# Substitutions in an antibody Fv against a Photobacterium transposase DDE domain-containing protein

Target, the transposase DDE domain-containing protein from Photobacterium: MKQAASCYQAFFSAEDRFLNPHIVPGFEPDVIVDFIQSGLTLAGCYQSGTQMPNPLLQELFLRRVFFNLLQAINHRGHSRIFRRVCWDYLHCPLLALKKFYGNSEDGRRRFQRLQREIRQVQHSSGF

Starting Fv, numbered sequentially along each chain: VH: QVQLVQSGAEVKKPGSSVKVSCKASGYSFALLVIHWVRQAPGQGLEWMGWISVHLGLTQYNEKFKGRVTITADKSTSTAYMELSSLRSEDTAVYYCARKFNSTQYWGQGTTVTVSS VL: DIQMTQSPSSLSASVGDRVTITCKASQNIRKQLAWYQQKPGKAPKSLISSASLLHSGVPSRFSGSGSGTDFTLTISSLQPEDFATYFCQQDYSSPRTFGQGTKVEIK

Folding the sequences together gives this model.
């Protein structure tokens, strides 16, 4: 009954911490892992074959994790090591989105757009 | 279903080293971060450090720097904590712990006794 | 380092009592506080994260509140299995630090 509510609370708490400029000394690597893991877990609550499948919500949370990582990678207010760890973990939501979009023509196009976003951030960030 | 299983108890002499293992099971290991915490007899908990198992990145409590080394073997999803130059005050139960979906799961603990 | 101070160090209570344990941080840690329960000879068990988020499988008689520097763990109606030592931990910055513990004993 409250499993979805606890997943939301865990994710929003982790996201708030991930976005928090007060991370001292500007890098706490478990913050990044907790954000990604809680977000992928929440998205997983809506996966086909679960108690409440919802592909729109699944995609929403997978993309939210992915783009929050991309934003952090490109954000000058974060330390280089924080941005580097976000870059090194970017494949986690990316692979989940690849699996979500599948092999349909539309799915492949949506995934290619994500890959273009990565290349743009890689160019601008120097990673 | 998340489980952390630690190696068995050890008795060590002062000046030697101990290496405790912590094997994780139950979920994907790509995002595994293992923390090490110890508890001396009758005392509170003390954080020692962590490792990102797949990235190999570590952070240590400065109190232990130079004496603690945390490593991992991602093929077996096992983390290791090695403490060198042991002293009698290092006698403690050593725990590994990890978070999954905001719940912290703890290993069963490894008792390390340092005596002459 | 951020110092965590718990009150009281120990308390005696009866089954059914309302128990309150406090934890004070030496600086603002927002809501980055966890509560753990530990029984003799056992590993700590997670109760609460982020000051107030009750973990799965933890009875609803447990609750947490607070932010900034002052935090509270409440057990609304103490049960026999709740006699244990309770620790707070800040998860705001390195090194992570724990309170000294509060032992809850049967009266």
């Amino acid at each position: 009954m409250k499993q979805a509510a606890s997943c939301y609370q865990a994710f929003f708490s982790a996201e708030d911490r991930f976005l928090n400029p007060h991370i001292v000394p500007g890098f706490e690597p478990d913050v990044i892992v907790d954000f990604i893991q809680s977000g992928l877990t929440l998205a997983g609550c809506y996966q086909s074959g679960t108690q409440m499948p919802n592909p729109l919500l699944q995609e929403l949370f997978l993309r939210r994790v992915f783009f929050n990582l991309l934003q952090a990678i490109n954000h000058r207010g974060h330390s280089r090591i924080f941005r580097r760890v976000c870059w090194d973990y970017l494949h986690c939501p990316l692979l989940a989105l690849k699996k979500f979009y599948g092999n349909s023509e539309d799915g492949r196009r949506r995934f290619q757009r994500l890959q273009r976003e990565i290349r743009q951030v890689q160019h601008s960030s120097g990673f | 279903q998340v489980q952390l299983v630690q190696s068995g108890a050890e008795v060590k002499k002062p000046g030697s080293s101990v290496k405790v293992s912590c094997k994780a099971s139950g979920y994907s290991f790509a995002l595994l971060v293992i923390h090490w915490v110890r508890q001396a007899p009758g005392q509170g908990l003390e954080w020692m450090g962590w490792i990102s198992v797949h990235l190999g990145l570590t952070q240590y409590n400065e109190k232990f720097k130079g004496r603690v080394t945390i490593t991992a073997d991602k093929s077996t999803s096992t983390a290791y904590m090695e403490l060198s130059s042991l002293r009698s005050e290092d006698t403690a139960v050593y725990y590994c712990a990890r978070k999954f979906n905001s719940t912290q799961y703890w290993g069963q603990g490894t008792t390390v006794t340092v005596s002459s | 380092d951020i110092q965590m101070t718990q009150s009281p160090s120990s308390l005696s209570a009866s089954v059914g009592d309302r128990v309150t344990i406090t934890c004070k941080a030496s600086q603002n840690i927002r809501k980055q506080l966890a509560w753990y329960q530990q029984k003799p000879g056992k590993a700590p068990k997670s109760l609460i994260s982020s000051a107030s988020l009750l973990h799965s499988g933890v009875p609803s008689r447990f609750s947490g509140s607070g932010s900034g520097t002052d935090f509270t763990l409440t057990i609304s109606s103490l049960q026999p299995e709740d006699f244990a030592t309770y620790f707070c931990q800040q998860d705001y910055s390195s090194p992570r630090t724990f309170g000294q513990g509060t032992k809850v004993e049967i009266k």

All structures and binding outcomes described here were computed, and none was measured in an assay.

## Design 1: light-chain Arg96→Tyr

Light-chain Arg96→Tyr was predicted to be harmless but no help, so the starting Fv remained the parent. In CDR-L3, the arginine had formed salt bridges with target Glu28 and Asp30, whereas the tyrosine only grazed Glu28. A close approach between two acids, light-chain Asp91 and target Asp30, also disappeared, and relief of that repulsion may have offset the lost bridges.

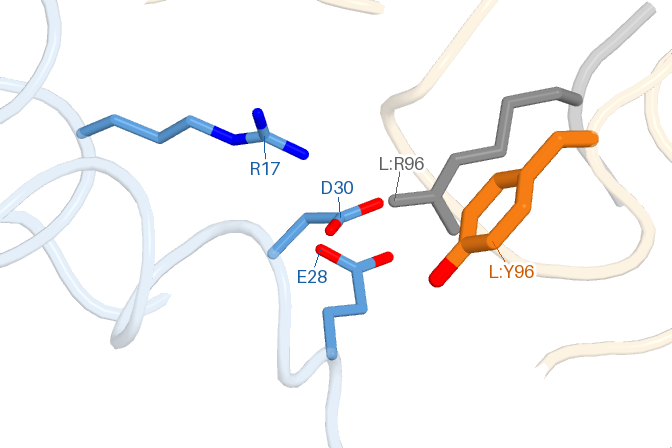
Light-chain Arg96→Tyr, with the old side chain in gray, the new one in orange, and target Arg17, Glu28 and Asp30 in blue. Here and below, any dashes link polar atoms that lie close in one sampled model; the text goes by what most predictions agree on, which may be fewer bonds.

## Design 2: heavy-chain Leu31→Ser / light-chain Leu53→Met

Heavy-chain Leu31→Ser / light-chain Leu53→Met ranked level with the parent and was not kept. Leu31 in CDR-H1 had rested against target Ile36, Gln37, Tyr89 and Cys92, of which the small serine retained only Tyr89. In CDR-L2, the methionine kept target Gln9 and also reached Ala10. A loss and a gain may have cancelled, or neither may have mattered much.

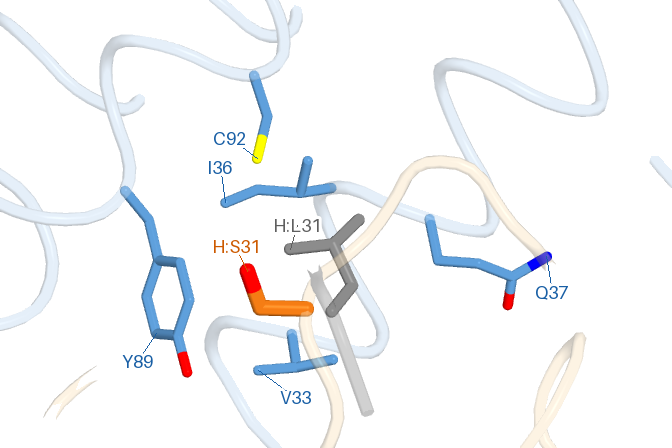
Heavy-chain Leu31→Ser beside target Val33, Ile36, Gln37, Tyr89 and Cys92.

## Design 3: heavy-chain Lys99→Arg / light-chain Arg96→Glu

The pair heavy-chain Lys99→Arg / light-chain Arg96→Glu came out behind in the prediction and was dropped. The new CDR-H3 arginine contacted target Asp30 and formed a salt bridge with Asp34 but, like the lysine, sat near the positive target Arg17. The glutamate lay against target Phe27, and the bridges to Glu28 and Asp30 were gone. Placing an acid by this acidic patch was a plausible cost, though neither substitution was tested alone.

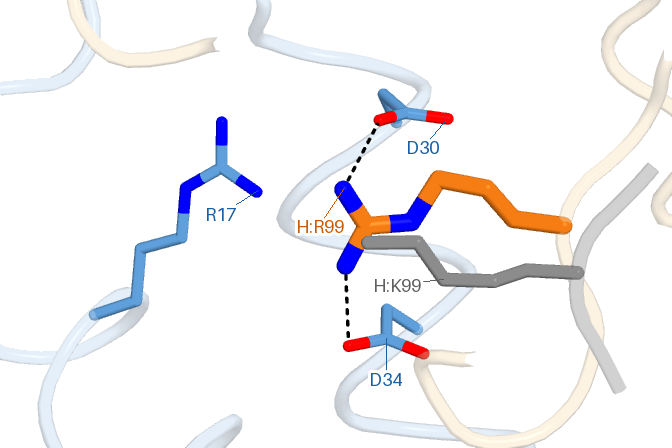
Heavy-chain Lys99→Arg with target Arg17, Asp30 and Asp34.

## Design 4: heavy-chain Val33→Met

Heavy-chain Val33→Met left the ranking essentially unchanged, and the parent stood. The CDR-H1 valine had touched the target's own Val33, and the longer methionine extended to target Pro29 and Asp30 as well. There seemed to be room for a larger side chain, but little reward for filling it.

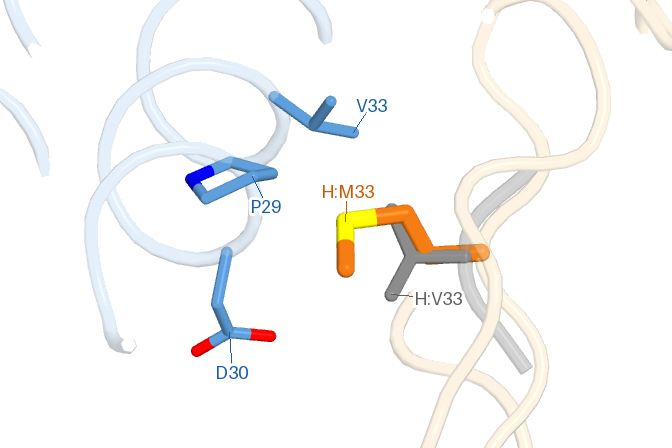
Heavy-chain Val33→Met near target Pro29, Asp30 and Val33.

## Design 5: heavy-chain Asn101→Gly

With heavy-chain Asn101→Gly, the Fv was expected to be a much weaker binder, so the asparagine stayed. This CDR-H3 residue had packed against target Thr41, while glycine merely brushed Asp34 and Gln37. Target Glu28 also lost its bonds to light-chain Ser94 and Arg96. Glycine removes a side chain and frees the backbone, and either effect could have loosened the loop's fit against the target helix.

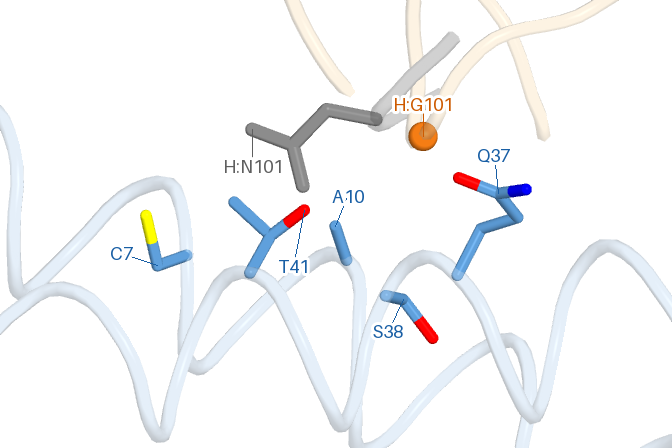
Heavy-chain Asn101→Gly among target Cys7, Ala10, Gln37, Ser38 and Thr41.

## Design 6: heavy-chain Ser52→Gly

Heavy-chain Ser52→Gly was predicted to destabilize the complex and was discarded. The CDR-H2 serine had hydrogen-bonded to target Tyr89, and glycine made no lasting contact. Heavy-chain His54 settled against the same tyrosine, but that apparently did not replace a well-placed hydroxyl.

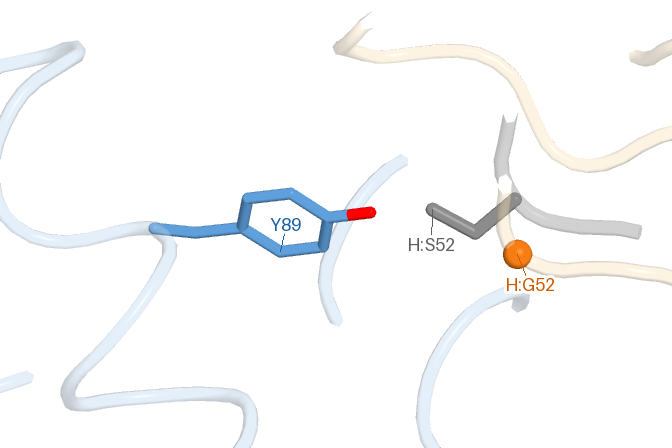
Heavy-chain Ser52→Gly next to target Tyr89.

## Design 7: heavy-chain Phe100→Ser

Heavy-chain Phe100→Ser ranked lower than the parent and went no further. The aromatic ring in CDR-H3 had lain against target Gln37, whereas the serine scarcely reached Asp34. The Fv shifted on the target, gaining heavy-chain contacts with Gly26 and losing light-chain bonds to Glu28. This suggested that the ring helped set the docking geometry.

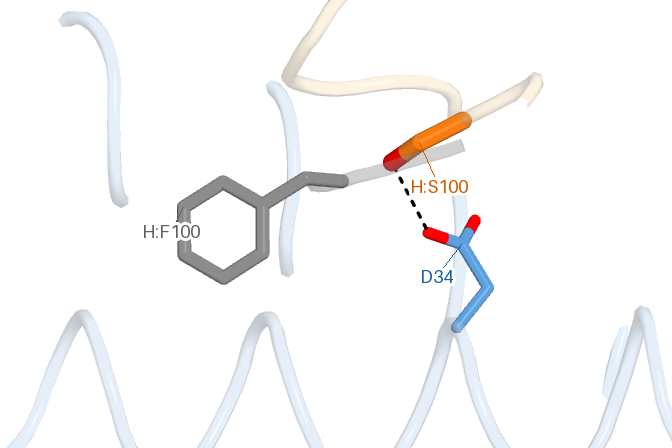
Heavy-chain Phe100→Ser near target Asp34, with the old binder superimposed on the new pose.

## Design 8: heavy-chain Leu57→Lys

Heavy-chain Leu57→Lys ranked higher, and this design became the parent. The CDR-H2 leucine had made only glancing contact with target Val85, and the lysine made similarly light contact with Asp88. Elsewhere, light-chain Tyr92 met target Val24. A positive charge near the acidic Asp88 may have helped, but such sparse contacts did not fully explain the gain.

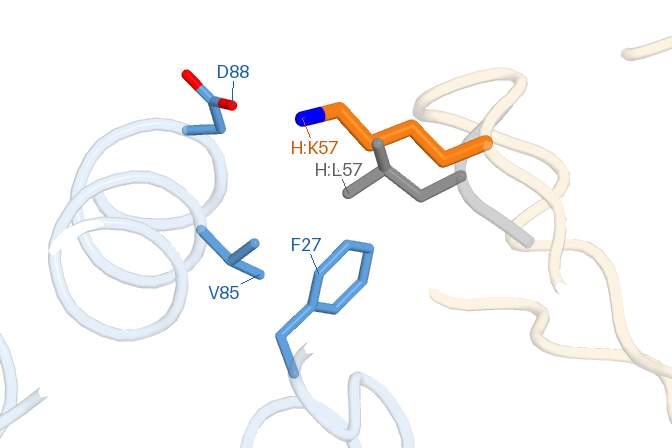
Heavy-chain Leu57→Lys with target Phe27, Val85 and Asp88.

## Design 9: heavy-chain His54→Gly

The prediction for heavy-chain His54→Gly was neutral, and the substitution was not adopted. In this parent the CDR-H2 histidine had no persistent partner, and glycine only skimmed target Tyr89. Neighbouring heavy-chain Ser52 and Leu55 picked up contacts with target Pro29 and Val85, respectively. The imidazole appeared to be dispensable.

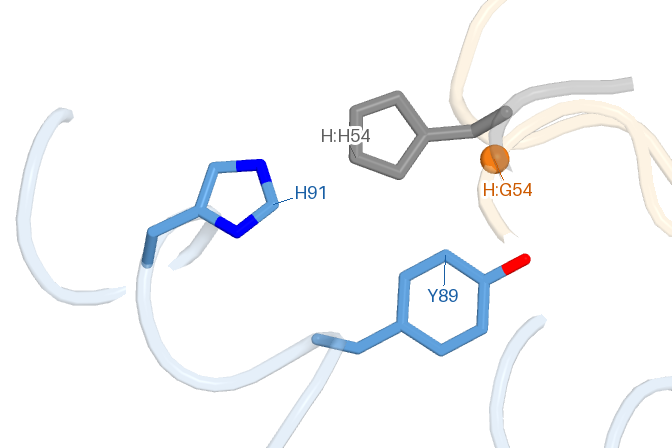
Heavy-chain His54→Gly beside target Tyr89 and His91.

## Design 10: heavy-chain His35→Tyr / light-chain Arg30→Lys

Together, heavy-chain His35→Tyr / light-chain Arg30→Lys were predicted to be harmful, and both were left behind. The tyrosine packed against and hydrogen-bonded to target Asp30, as the histidine had. In CDR-L1, the arginine's hydrogen bond to target Asn20 gave way to one from lysine to that residue's backbone. Light-chain Tyr92 also lost target Val24. These modest differences neither explained the decline nor singled out one substitution.

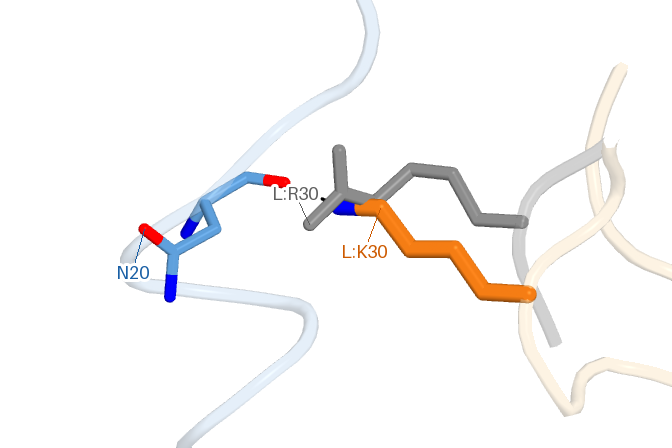
Light-chain Arg30→Lys next to target Asn20.

## Design 11: light-chain Ser94→Leu

Light-chain Ser94→Leu came out even with the parent in the prediction, and the serine was retained. Hydrogen bonds from this CDR-L3 position to target Glu28 were exchanged for packing against Gly26 and Phe27 in the adjoining target loop. The polar and nonpolar arrangements seemed to be worth about the same.

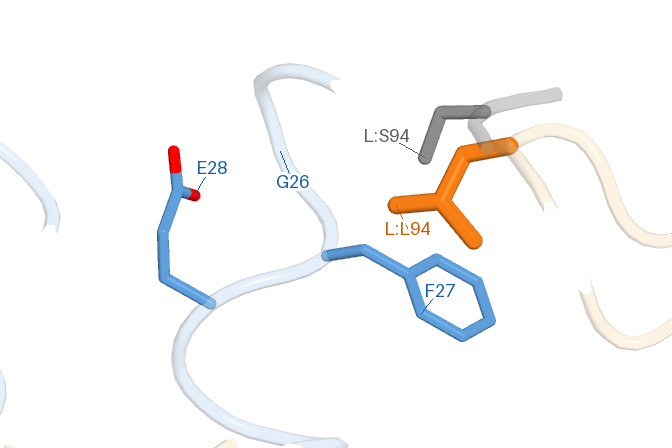
Light-chain Ser94→Leu alongside target Gly26, Phe27 and Glu28.

## Design 12: heavy-chain Phe100→Ile / light-chain Arg96→Phe

Heavy-chain Phe100→Ile / light-chain Arg96→Phe ranked far lower and was rejected. In the parent, the phenylalanine had covered target Gln37 and the arginine had paired with target Asp30. The new Fv could not be placed reliably on the target, so there were no new contacts to interpret. Altering CDR-H3 and CDR-L3 at once may have removed too much of what positioned it.

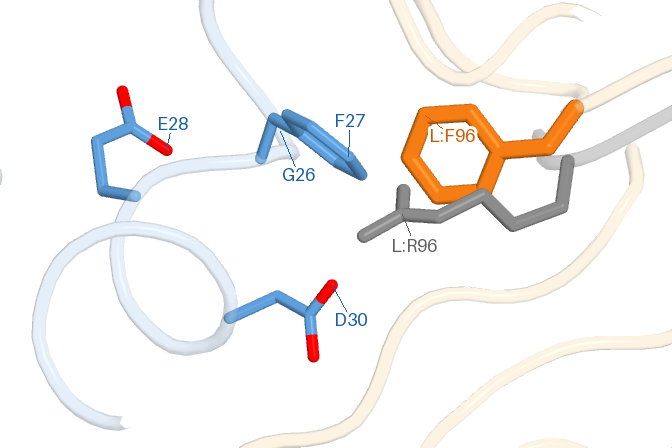
Light-chain Arg96→Phe with target Gly26, Phe27, Glu28 and Asp30.

## Design 13: heavy-chain Trp50→Ile

Heavy-chain Trp50→Ile was predicted to stabilize the complex and joined Lys57 in the new parent. The CDR-H2 tryptophan had leaned on target Phe27 and Pro29. Isoleucine kept Phe27 and added Asp30, while heavy-chain Ser52 took up the contact with Pro29. A smaller hydrophobic side chain may have let the loop seat more closely, even though light-chain Tyr92 lost target Val24.

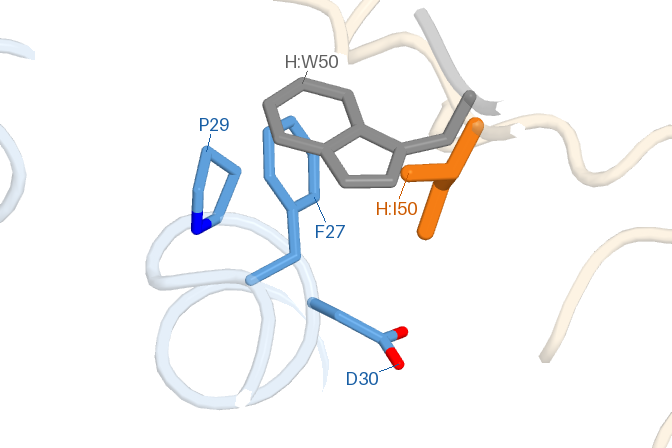
Heavy-chain Trp50→Ile beside target Phe27, Pro29 and Asp30.

## Design 14: heavy-chain Lys99→Gln / Phe100→Ile

The CDR-H3 pair, heavy-chain Lys99→Gln / Phe100→Ile, came out far behind in the prediction and was set aside. Glutamine removed a positive charge near target Arg17, but reduced the lysine's packing against Asp34 to a faint touch. Isoleucine hardly reached target Gln37, which also lost contacts with heavy-chain Leu31 and Asn101. Every design lacking Phe100 had ranked lower, which pointed to the ring, although the glutamine's share could not be separated.

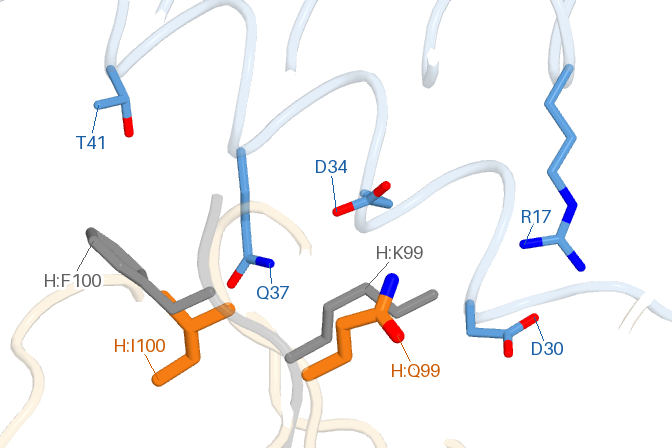
Heavy-chain Lys99→Gln / Phe100→Ile among target Arg17, Asp30, Asp34, Gln37 and Thr41.

## Design 15: heavy-chain Leu31→Phe / Ile50→Asn

An Fv carrying heavy-chain Leu31→Phe / Ile50→Asn was expected to be a weaker binder, so the parent was unchanged. The leucine had spanned target Val33, Ile36, Gln37, Tyr89 and Cys92, but the bulkier phenylalanine kept only Cys92. The polar asparagine lost target Phe27 and just grazed Asp30. Hydrophobic packing thinned at both sites, and either or both could have been responsible.

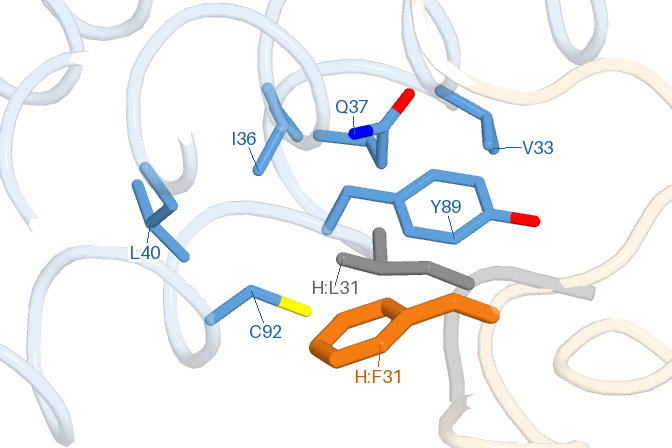
Heavy-chain Leu31→Phe with target Val33, Ile36, Gln37, Leu40, Tyr89 and Cys92.

## Design 16: heavy-chain His54→Lys / light-chain Arg96→Tyr

The combination heavy-chain His54→Lys / light-chain Arg96→Tyr was predicted to be helpful and was carried forward. In this parent the histidine had touched target Tyr89 and His91, and the lysine kept only Tyr89. The arginine had bridged to target Asp30 while sitting near the like-charged Arg17. Tyrosine removed that repulsion, packed against target Gly26 and Asp30, and hydrogen-bonded to Asp30 and the Phe27 backbone. Light-chain Gln32 and Tyr92 lost hydrogen bonds to target Arg17.

The same tyrosine had been neutral and poorly engaged in design 1. The intervening heavy-chain substitutions may have helped it seat, but a contribution from Lys54 could not be excluded.

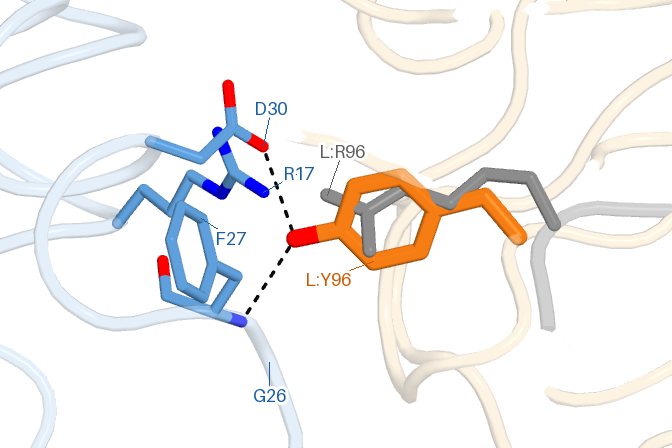
Light-chain Arg96→Tyr among target Arg17, Gly26, Phe27 and Asp30.

## The final design and what the predictions favored

Design 16 was the best overall and ranked far higher than the starting Fv. It carried heavy-chain Trp50→Ile / His54→Lys / Leu57→Lys and light-chain Arg96→Tyr, and its interface was predicted with confidence.

Final Fv: VH: QVQLVQSGAEVKKPGSSVKVSCKASGYSFALLVIHWVRQAPGQGLEWMGIISVKLGKTQYNEKFKGRVTITADKSTSTAYMELSSLRSEDTAVYYCARKFNSTQYWGQGTTVTVSS VL: DIQMTQSPSSLSASVGDRVTITCKASQNIRKQLAWYQQKPGKAPKSLISSASLLHSGVPSRFSGSGSGTDFTLTISSLQPEDFATYFCQQDYSSPYTFGQGTKVEIK

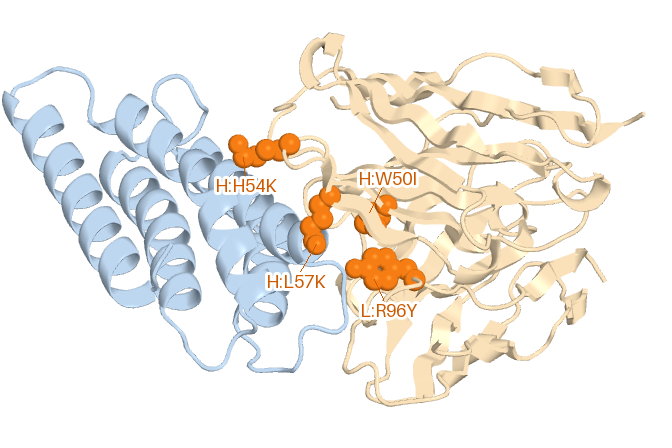
The whole final complex, with the target in pale blue, the binder in pale orange and the side chains that differ from the start as orange spheres.

Most clearly, the predictions favored preserving CDR-H3, with aromatic heavy-chain Phe100 against target Gln37 and Asn101 beside the same helix. In CDR-H2, they favored a medium-sized hydrophobic residue at heavy-chain 50 against target Phe27, and a small hydrogen-bonding residue at 52 for target Tyr89. Lysine was preferred to leucine at heavy-chain 57, where it finally lay along target Phe27, Pro29 and Val85. At light-chain 96, a tyrosine bonded to target Asp30 and the Phe27 backbone was favored, but only in company with the heavy-chain substitutions. Light-chain Asp91 formed a salt bridge with target Arg17 in both the starting and final complexes, though it was never varied.

Heavy-chain 33 and 54 and light-chain 94 tolerated the replacements tried, and heavy-chain Leu31 looked less essential than its broad packing implied. The predictions argued against glycine at heavy-chain 52 or 101 and against losing the ring at 100. On the weaker evidence of paired substitutions, they also disfavored an acid at light-chain 96, a polar residue at heavy-chain 50 and a bulky ring at heavy-chain 31.